The target was a GGDEF domain-containing protein from Clostridium.

Target sequence: MNYKELGKERLIEIIEEKEKLIEEFKSLKIKLQYNACMDDVTGVLNRIAGLEILEKTILESARQEENFIICFADIDDFKKVNDVVGHIEGDKILEEVGSILRANIRKTDTVFRIGGDEFIIIFPDTTLQVAKTICSRVCMDIYELKEMYNSNYKIGLSCGLSQYNFNSKISASELIRMADEGMYANKRGKR

Starting nanobody, numbered sequentially along the chain: EVQVVESGGGLVQPGGSLRLSCAASGFTDNSSTYFGGWYRQAPGNQHERVAIILSRGNTLYPDSVKGRFTISRDNAKNTGYLQMNSLKSEDTAVYYCAATSQGRGRKPYWGQGTQVTVSS

The predicted pose of the binder on its target:
Amino acid sequence: MNYKELGKERLIEIIEEKEKLIEEFKSLKIKLQYNACMDDVTGVLNRIAGLEILEKTILESARQEENFIICFADIDDFKKVNDVVGHIEGDKILEEVGSILRANIRKTDTVFRIGGDEFIIIFPDTTLQVAKTICSRVCMDIYELKEMYNSNYKIGLSCGLSQYNFNSKISASELIRMADEGMYANKRGKR
Amino acid sequence: EVQVVESGGGLVQPGGSLRLSCAASGFTDNSSTYFGGWYRQAPGNQHERVAIILSRGNTLYPDSVKGRFTISRDNAKNTGYLQMNSLKSEDTAVYYCAATSQGRGRKPYWGQGTQVTVSS
Repeated sequence: MNYKELGKERLIEIIEEKEKLIEEFKSLKIKLQYNACMDDVTGVLNRIAGLEILEKTILESARQEENFIICFADIDDFKKVNDVVGHIEGDKILEEVGSILRANIRKTDTVFRIGGDEFIIIFPDTTLQVAKTICSRVCMDIYELKEMYNSNYKIGLSCGLSQYNFNSKISASELIRMADEGMYANKRGKR
Repeated sequence: EVQVVESGGGLVQPGGSLRLSCAASGFTDNSSTYFGGWYRQAPGNQHERVAIILSRGNTLYPDSVKGRFTISRDNAKNTGYLQMNSLKSEDTAVYYCAATSQGRGRKPYWGQGTQVTVSS
């Protein structure tokens, strides 16, 4: 097509279509760069990438006036398990937990590894009840997985949830601390 | 007496396919037999989990076999399966399946295994 032979209105239509394609390519490029920030062991996002998404979710929450939930999850007694089975098998357990986490969350949700055996799930625009349901499924799958292990050690997952209210000024760190405190309280309530 | 029998192993060329089967018998209650996993052991190595299927349908595979191996089960035949495609020499091992009678704290039962050899 020779652009010099087109009328002004047709050229404007072409420019608008190309701008849309450029935005689509920019979005795809960002997604591919995002996927490069994965944790080597677990296949979930790493700490830095996950915290960046949490910060963006806080900003979007304020802009859209939508609350969201995070979950802080910790593998019960993982250091003790790792001491029994060794680091290689411990890493395989982490990989399996990461896979269960990813399989249970929605495409709009994010899971990342914040520490050795600690994970955070971000549930954008989500109620506490929906997040609880998803976390309960994760815990049930972890329970089933542990029964496949032929050993005396047990794995489990402890979870704590916190809500970000869009009109609050809570930092990402404070939101995480609140979820962590809830997780720890649930862990202490276990036998 | 609970018995687990794996079958379907054999000699295959690189790039080939095999389908392993797992049958269990001797469970005394009326609980379903659960065929939750496949493991392998090559000479000199420890057992490696190569496929797990959870009751809700989630499957877990290590990177070494992901995309090539598929775990499944047929409840009507009370049989577990491992479909292995695009086989490599590294897949040479004895393959075991895990079966349980659906109990908390119950260990899985393994059979004698079935040999898979990938060689030209």

All structures and binding changes described here were predicted by computation, not measured.

## Mutant 1: Q102R

The Q102R mutant honestly looked like a wash in the predictions. Neither glutamine nor arginine at this CDR3 position kept a consistent contact with the target, although the binder's nearby R104 stopped resting against target Y143. The starting nanobody remained the working design, the best so far and the base for the next mutant.

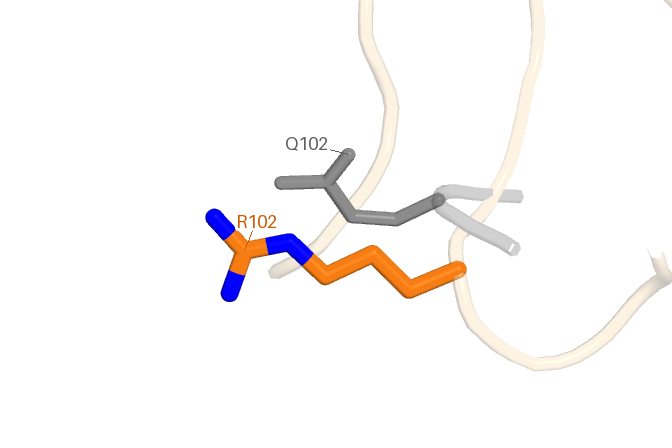
Q102R, with the old side chain gray and the new one orange; target residues, otherwise blue, are too distant to appear. These views use one predicted model apiece and draw its polar contacts as dashes; the text follows the consensus of the predictions, so the two can differ.

## Mutant 2: N58V

N58V, compared with the working design, was predicted to enhance affinity for the target. The CDR2 asparagine had hydrogen-bonded to target D141. Valine instead leaned against target A103, while the binder's R56 gained packing against D141. A small nonpolar contact apparently suited this spot better than the hydrogen bond did. N58V was carried forward.

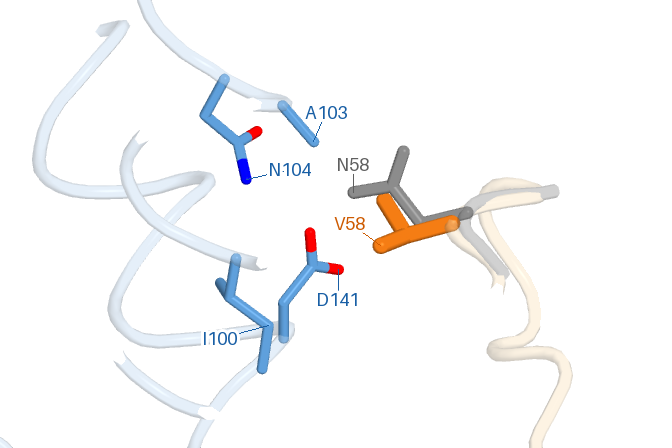
N58V beside target I100, A103, N104 and D141.

## Mutant 3: Y34V, I52E and G105D

With Y34V, I52E and G105D included, the binder was expected to underperform the working design badly. No reliable bound arrangement emerged, so only the old contacts offered clues. Y34 in CDR1 had hydrogen-bonded to target E144, I52 in CDR2 had lain against target L145 and M148, and G105 in CDR3 had grazed target Y143 and E147. Placing a charge against leucine and methionine was plausibly costly, but the three effects could not be separated. All were dropped.

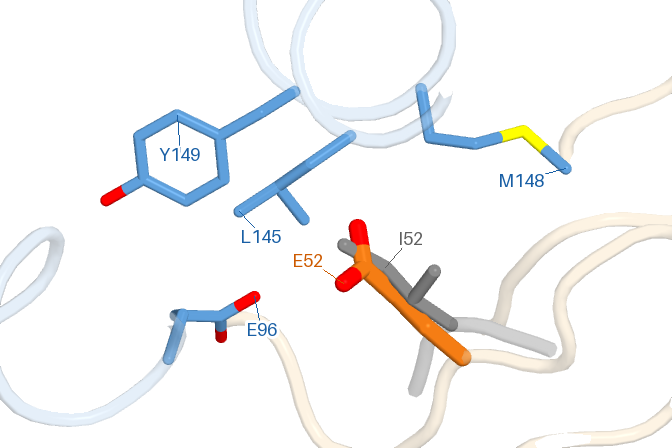
I52E beside target E96, L145, M148 and Y149.

## Mutant 4: R56S, R106F and P108V

Together, R56S, R106F and P108V were expected to weaken the complex. R56 in CDR2 had formed a salt bridge with target D141, hydrogen-bonded to target N104 and lain along target R137 despite their like charges. The much shorter serine made only a hydrogen bond to D141.

In CDR3, F106 gained packing against target Y143, E144 and E147, while position 108 stayed marginal. Elsewhere, new hydrogen bonds appeared, but binder R49 lost its salt bridge to target E89 and binder I52 lost its packing with target L145. The gains seemingly failed to cover the losses, and the set was not kept.

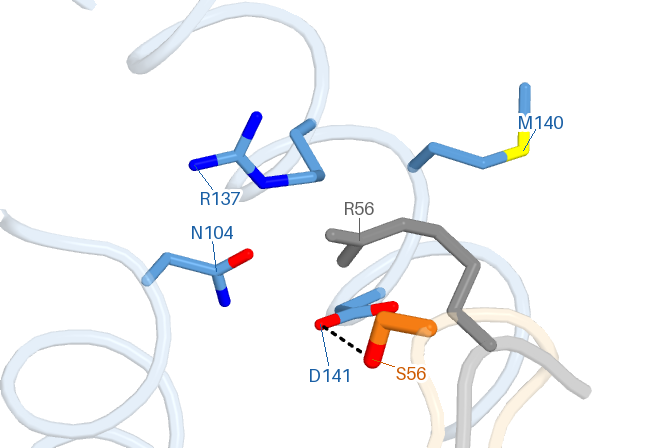
R56S beside target N104, R137, M140 and D141.

## Mutant 5: T100A

Relative to the working design, T100A made the nanobody an equivalent binder in the model. This CDR3 position had no lasting target contact before or after, so shortening it probably removed little of value. The working design kept its threonine.

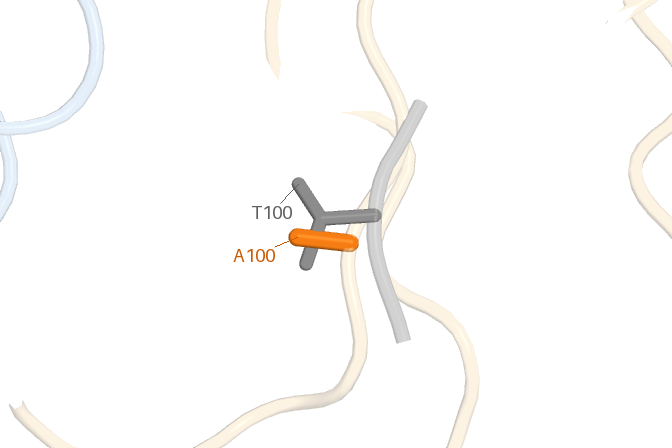
T100A, with no target residue near enough to draw.

## Mutant 6: R56D

Carrying R56D, the nanobody was predicted to be a far weaker binder than the working design, and it could not be placed reliably on the target. The substitution put a negative charge where arginine had paired with target D141, and shortened the side chain that had reached target N104. Lost bonds and charge repulsion were the likely causes. As a lone substitution, this tied the effect to position 56, and arginine stayed.

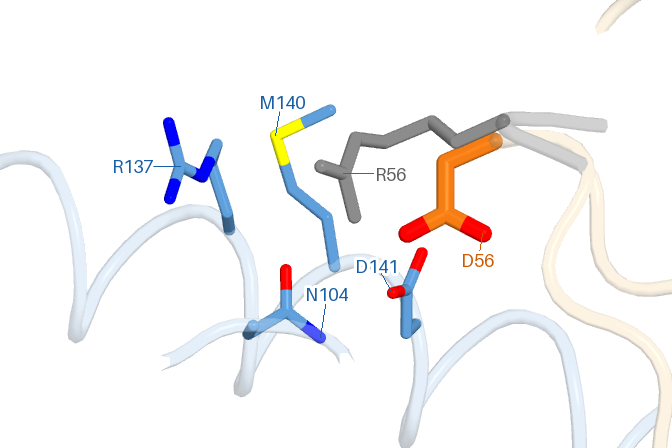
R56D laid onto the working design's pose, beside target N104, R137, M140 and D141.

## Mutant 7: R56S, R104L and R106F

The R56S, R104L and R106F mutant looked like a long step backward in predicted binding, and gave no trustworthy complex. Besides removing R56, it replaced the binder's R104 in CDR3, which had rested against target M140 and Y143. That second loss may explain why it fared worse than mutant 4, although the two also differed at position 108. None of these substitutions was retained.

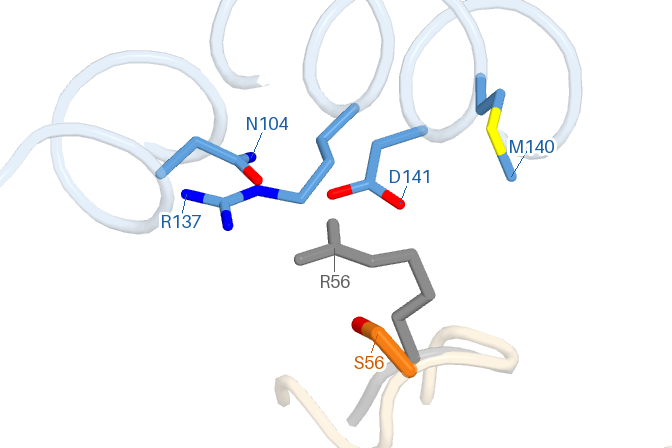
R56S overlaid on the working design's pose, with target N104, R137, M140 and D141.

## Mutant 8: D29F

D29F, compared with the working design, was predicted to raise affinity. The contacts did not explain why. Neither residue at this CDR1 position engaged the target consistently, and packing was actually lost between binder I52 and target L145, and between binder R56 and target D141. D29F joined N58V in the working design.

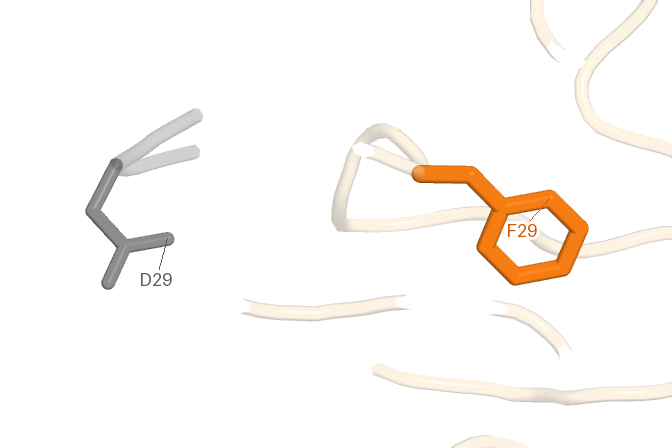
D29F, with the old binder laid onto the new pose and no target residue close enough to show.

## Mutant 9: R106A

With R106A included, the binder was expected to track the working design closely. Arginine and alanine at this CDR3 position both only brushed target E147, which suggested that the positive charge contributed little despite the acid nearby. The working design was left as it was.

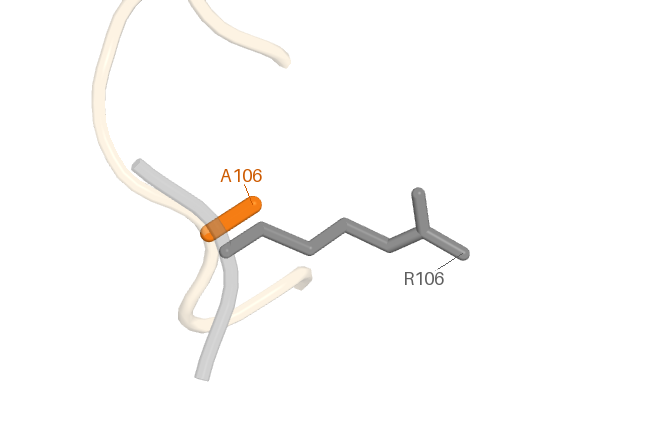
R106A, with no target residue within drawing distance.

## Mutant 10: T100A

Note that T100A, now tested alongside D29F, was expected to leave the strength of the complex about unchanged. Threonine had skimmed target M148, whereas alanine settled against target E147. This shift was apparently too minor to matter, and the substitution was set aside.

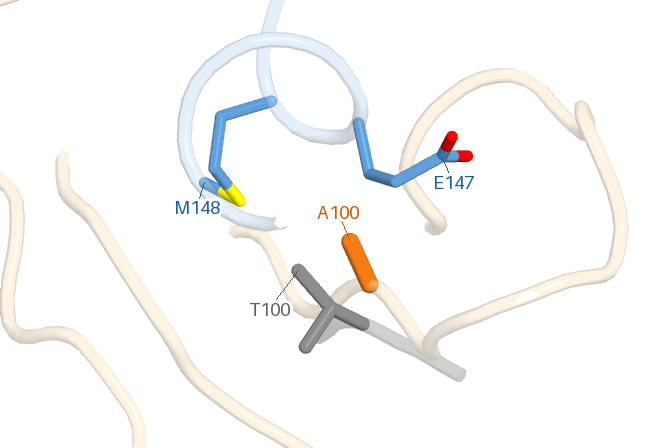
T100A beside target E147 and M148.

## Mutant 11: R106K

Relative to the working design, R106K gave a binder of about equal predicted strength. Lysine preserved both the charge and the glancing contact with target E147. Together with the alanine result, this pointed to a tolerant position at the edge of the interface. Lysine was not adopted.

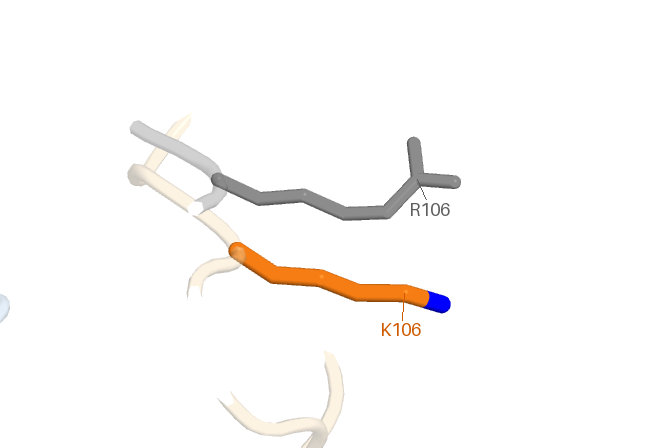
R106K, with no target residue close enough to appear.

## Mutant 12: T100A, Q102R and R106A

Carrying T100A, Q102R and R106A, the nanobody was modelled as a stronger binder than the working design. The binder's new R102 lay against target M140 and formed a salt bridge with target E144, where glutamine had made no stable contact. Binder A100 had no regular partner, and binder A106 still only grazed target E147.

Each substitution had been neutral alone, although Q102R had been tested only before N58V and D29F. The alanines may have helped CDR3 present the arginine, or the earlier substitutions may have done so. No one substitution could take the credit, and all three were carried forward.

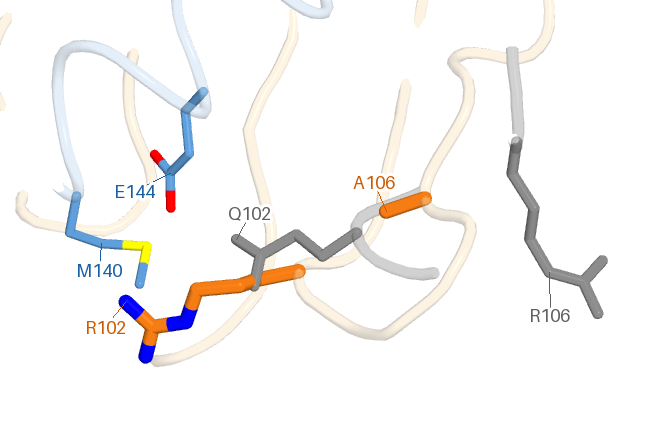
Q102R and R106A, with target M140 and E144.

## Mutant 13: L54H

Frankly, the L54H mutant looked like a major setback in the predictions, with no dependable binding geometry. L54 in CDR2 had nestled against target I100, D141 and E144. Histidine's flat, polar ring probably could not reproduce that fit, even with acidic neighbours available as partners. Leucine was retained.

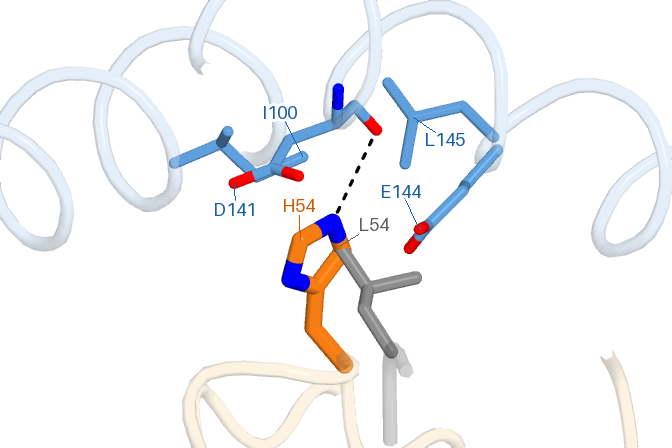
L54H beside target I100, D141, E144 and L145.

## Mutant 14: L60N

L60N, compared with the working design, was predicted to reduce affinity sharply. L60 in CDR2 had sat against target E96 and I100. Asparagine kept the E96 contact and added hydrogen bonds to target E95 and S99, but lost I100. The binder's F35 also lost its packing against target E144, E147 and M148. The new hydrogen bonds seemed a poor exchange for this packing, and L60N was dropped.

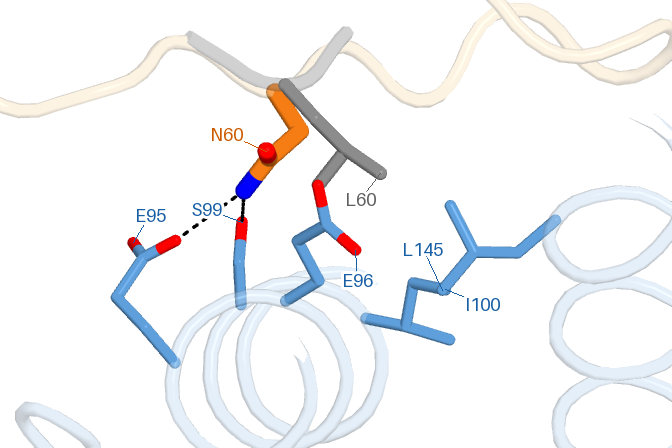
L60N beside target E95, E96, S99, I100 and L145.

## Mutant 15: L54G

As long as L54G was included, the binder was expected to fall far short of the working design. No convincing complex was obtained. Glycine removed the side chain that had met target I100, D141 and E144, and may also have loosened CDR2. Taken with L54H, this suggested a need for suitably shaped nonpolar bulk, so leucine stayed.

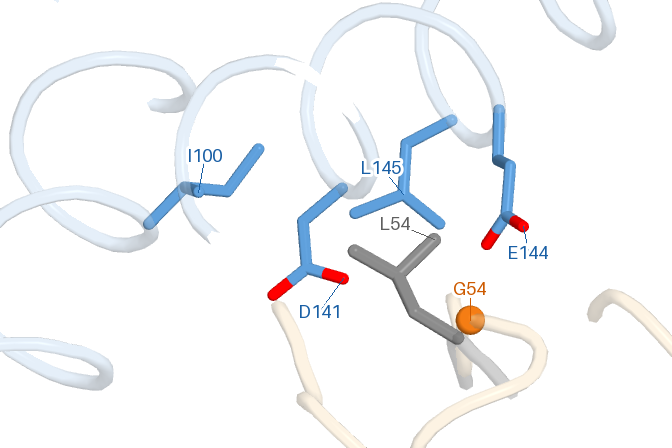
L54G beside target I100, D141, E144 and L145.

## Mutant 16: V58W

V58W was expected to weaken the complex greatly. Tryptophan still touched target A103, as valine had, but the binder's L60 lost its packing against target E96. The large ring may have crowded the site and disturbed its neighbours, though the contact changes were modest for so large an effect. Valine was kept.

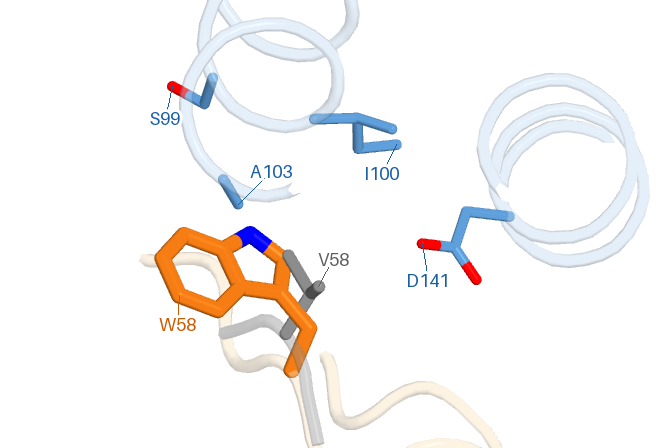
V58W beside target S99, I100, A103 and D141.

## What the predictions favored

The best design overall was mutant 12, which carried D29F, N58V, T100A, Q102R and R106A and was predicted to bind far better than the starting nanobody.

Final sequence: EVQVVESGGGLVQPGGSLRLSCAASGFTFNSSTYFGGWYRQAPGNQHERVAIILSRGVTLYPDSVKGRFTISRDNAKNTGYLQMNSLKSEDTAVYYCAAASRGRGAKPYWGQGTQVTVSS

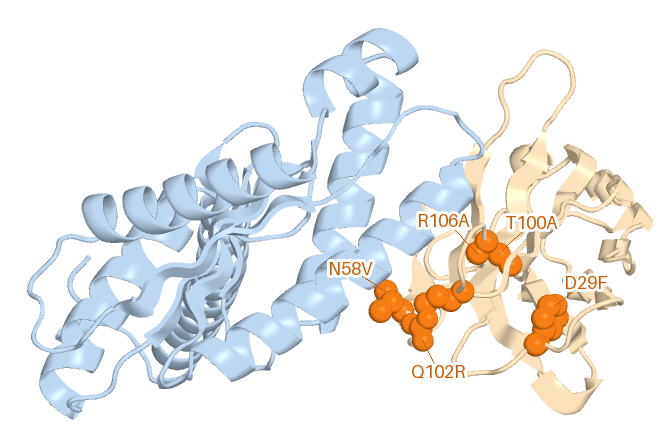
The whole final complex, with the target pale blue, the binder pale orange and side chains that differ from the start as orange spheres.

The modelled site was a largely helical surface that mixed nonpolar residues with many acids. The predictions favored aliphatic side chains in CDR2: leucines at 54 and 60 against target I100, and a compact valine at 58 against target A103. Binder F35, Y39 and I52 gathered around target M148, although none was tested alone.

Around this packing, the favored design met the target's acids with positive charges and hydrogen bonds. The clearest case was binder R56, which reached target D141 and N104. Binder S55 and R102 engaged target E144, with R102 favored only in combination. Salt bridges from binder R49 to target E89 and E96, binder K66 to target E95, and binder K107 to target E147 completed the pattern, but were never probed by substitution.

Binder positions 100 and 106 tolerated alanine, and phenylalanine was favored at 29 for no evident reason. The predictions argued against an acid at 56, histidine or glycine at 54, a bulky ring at 58, and trading the leucine at 60 for a polar side chain, even one that added hydrogen bonds.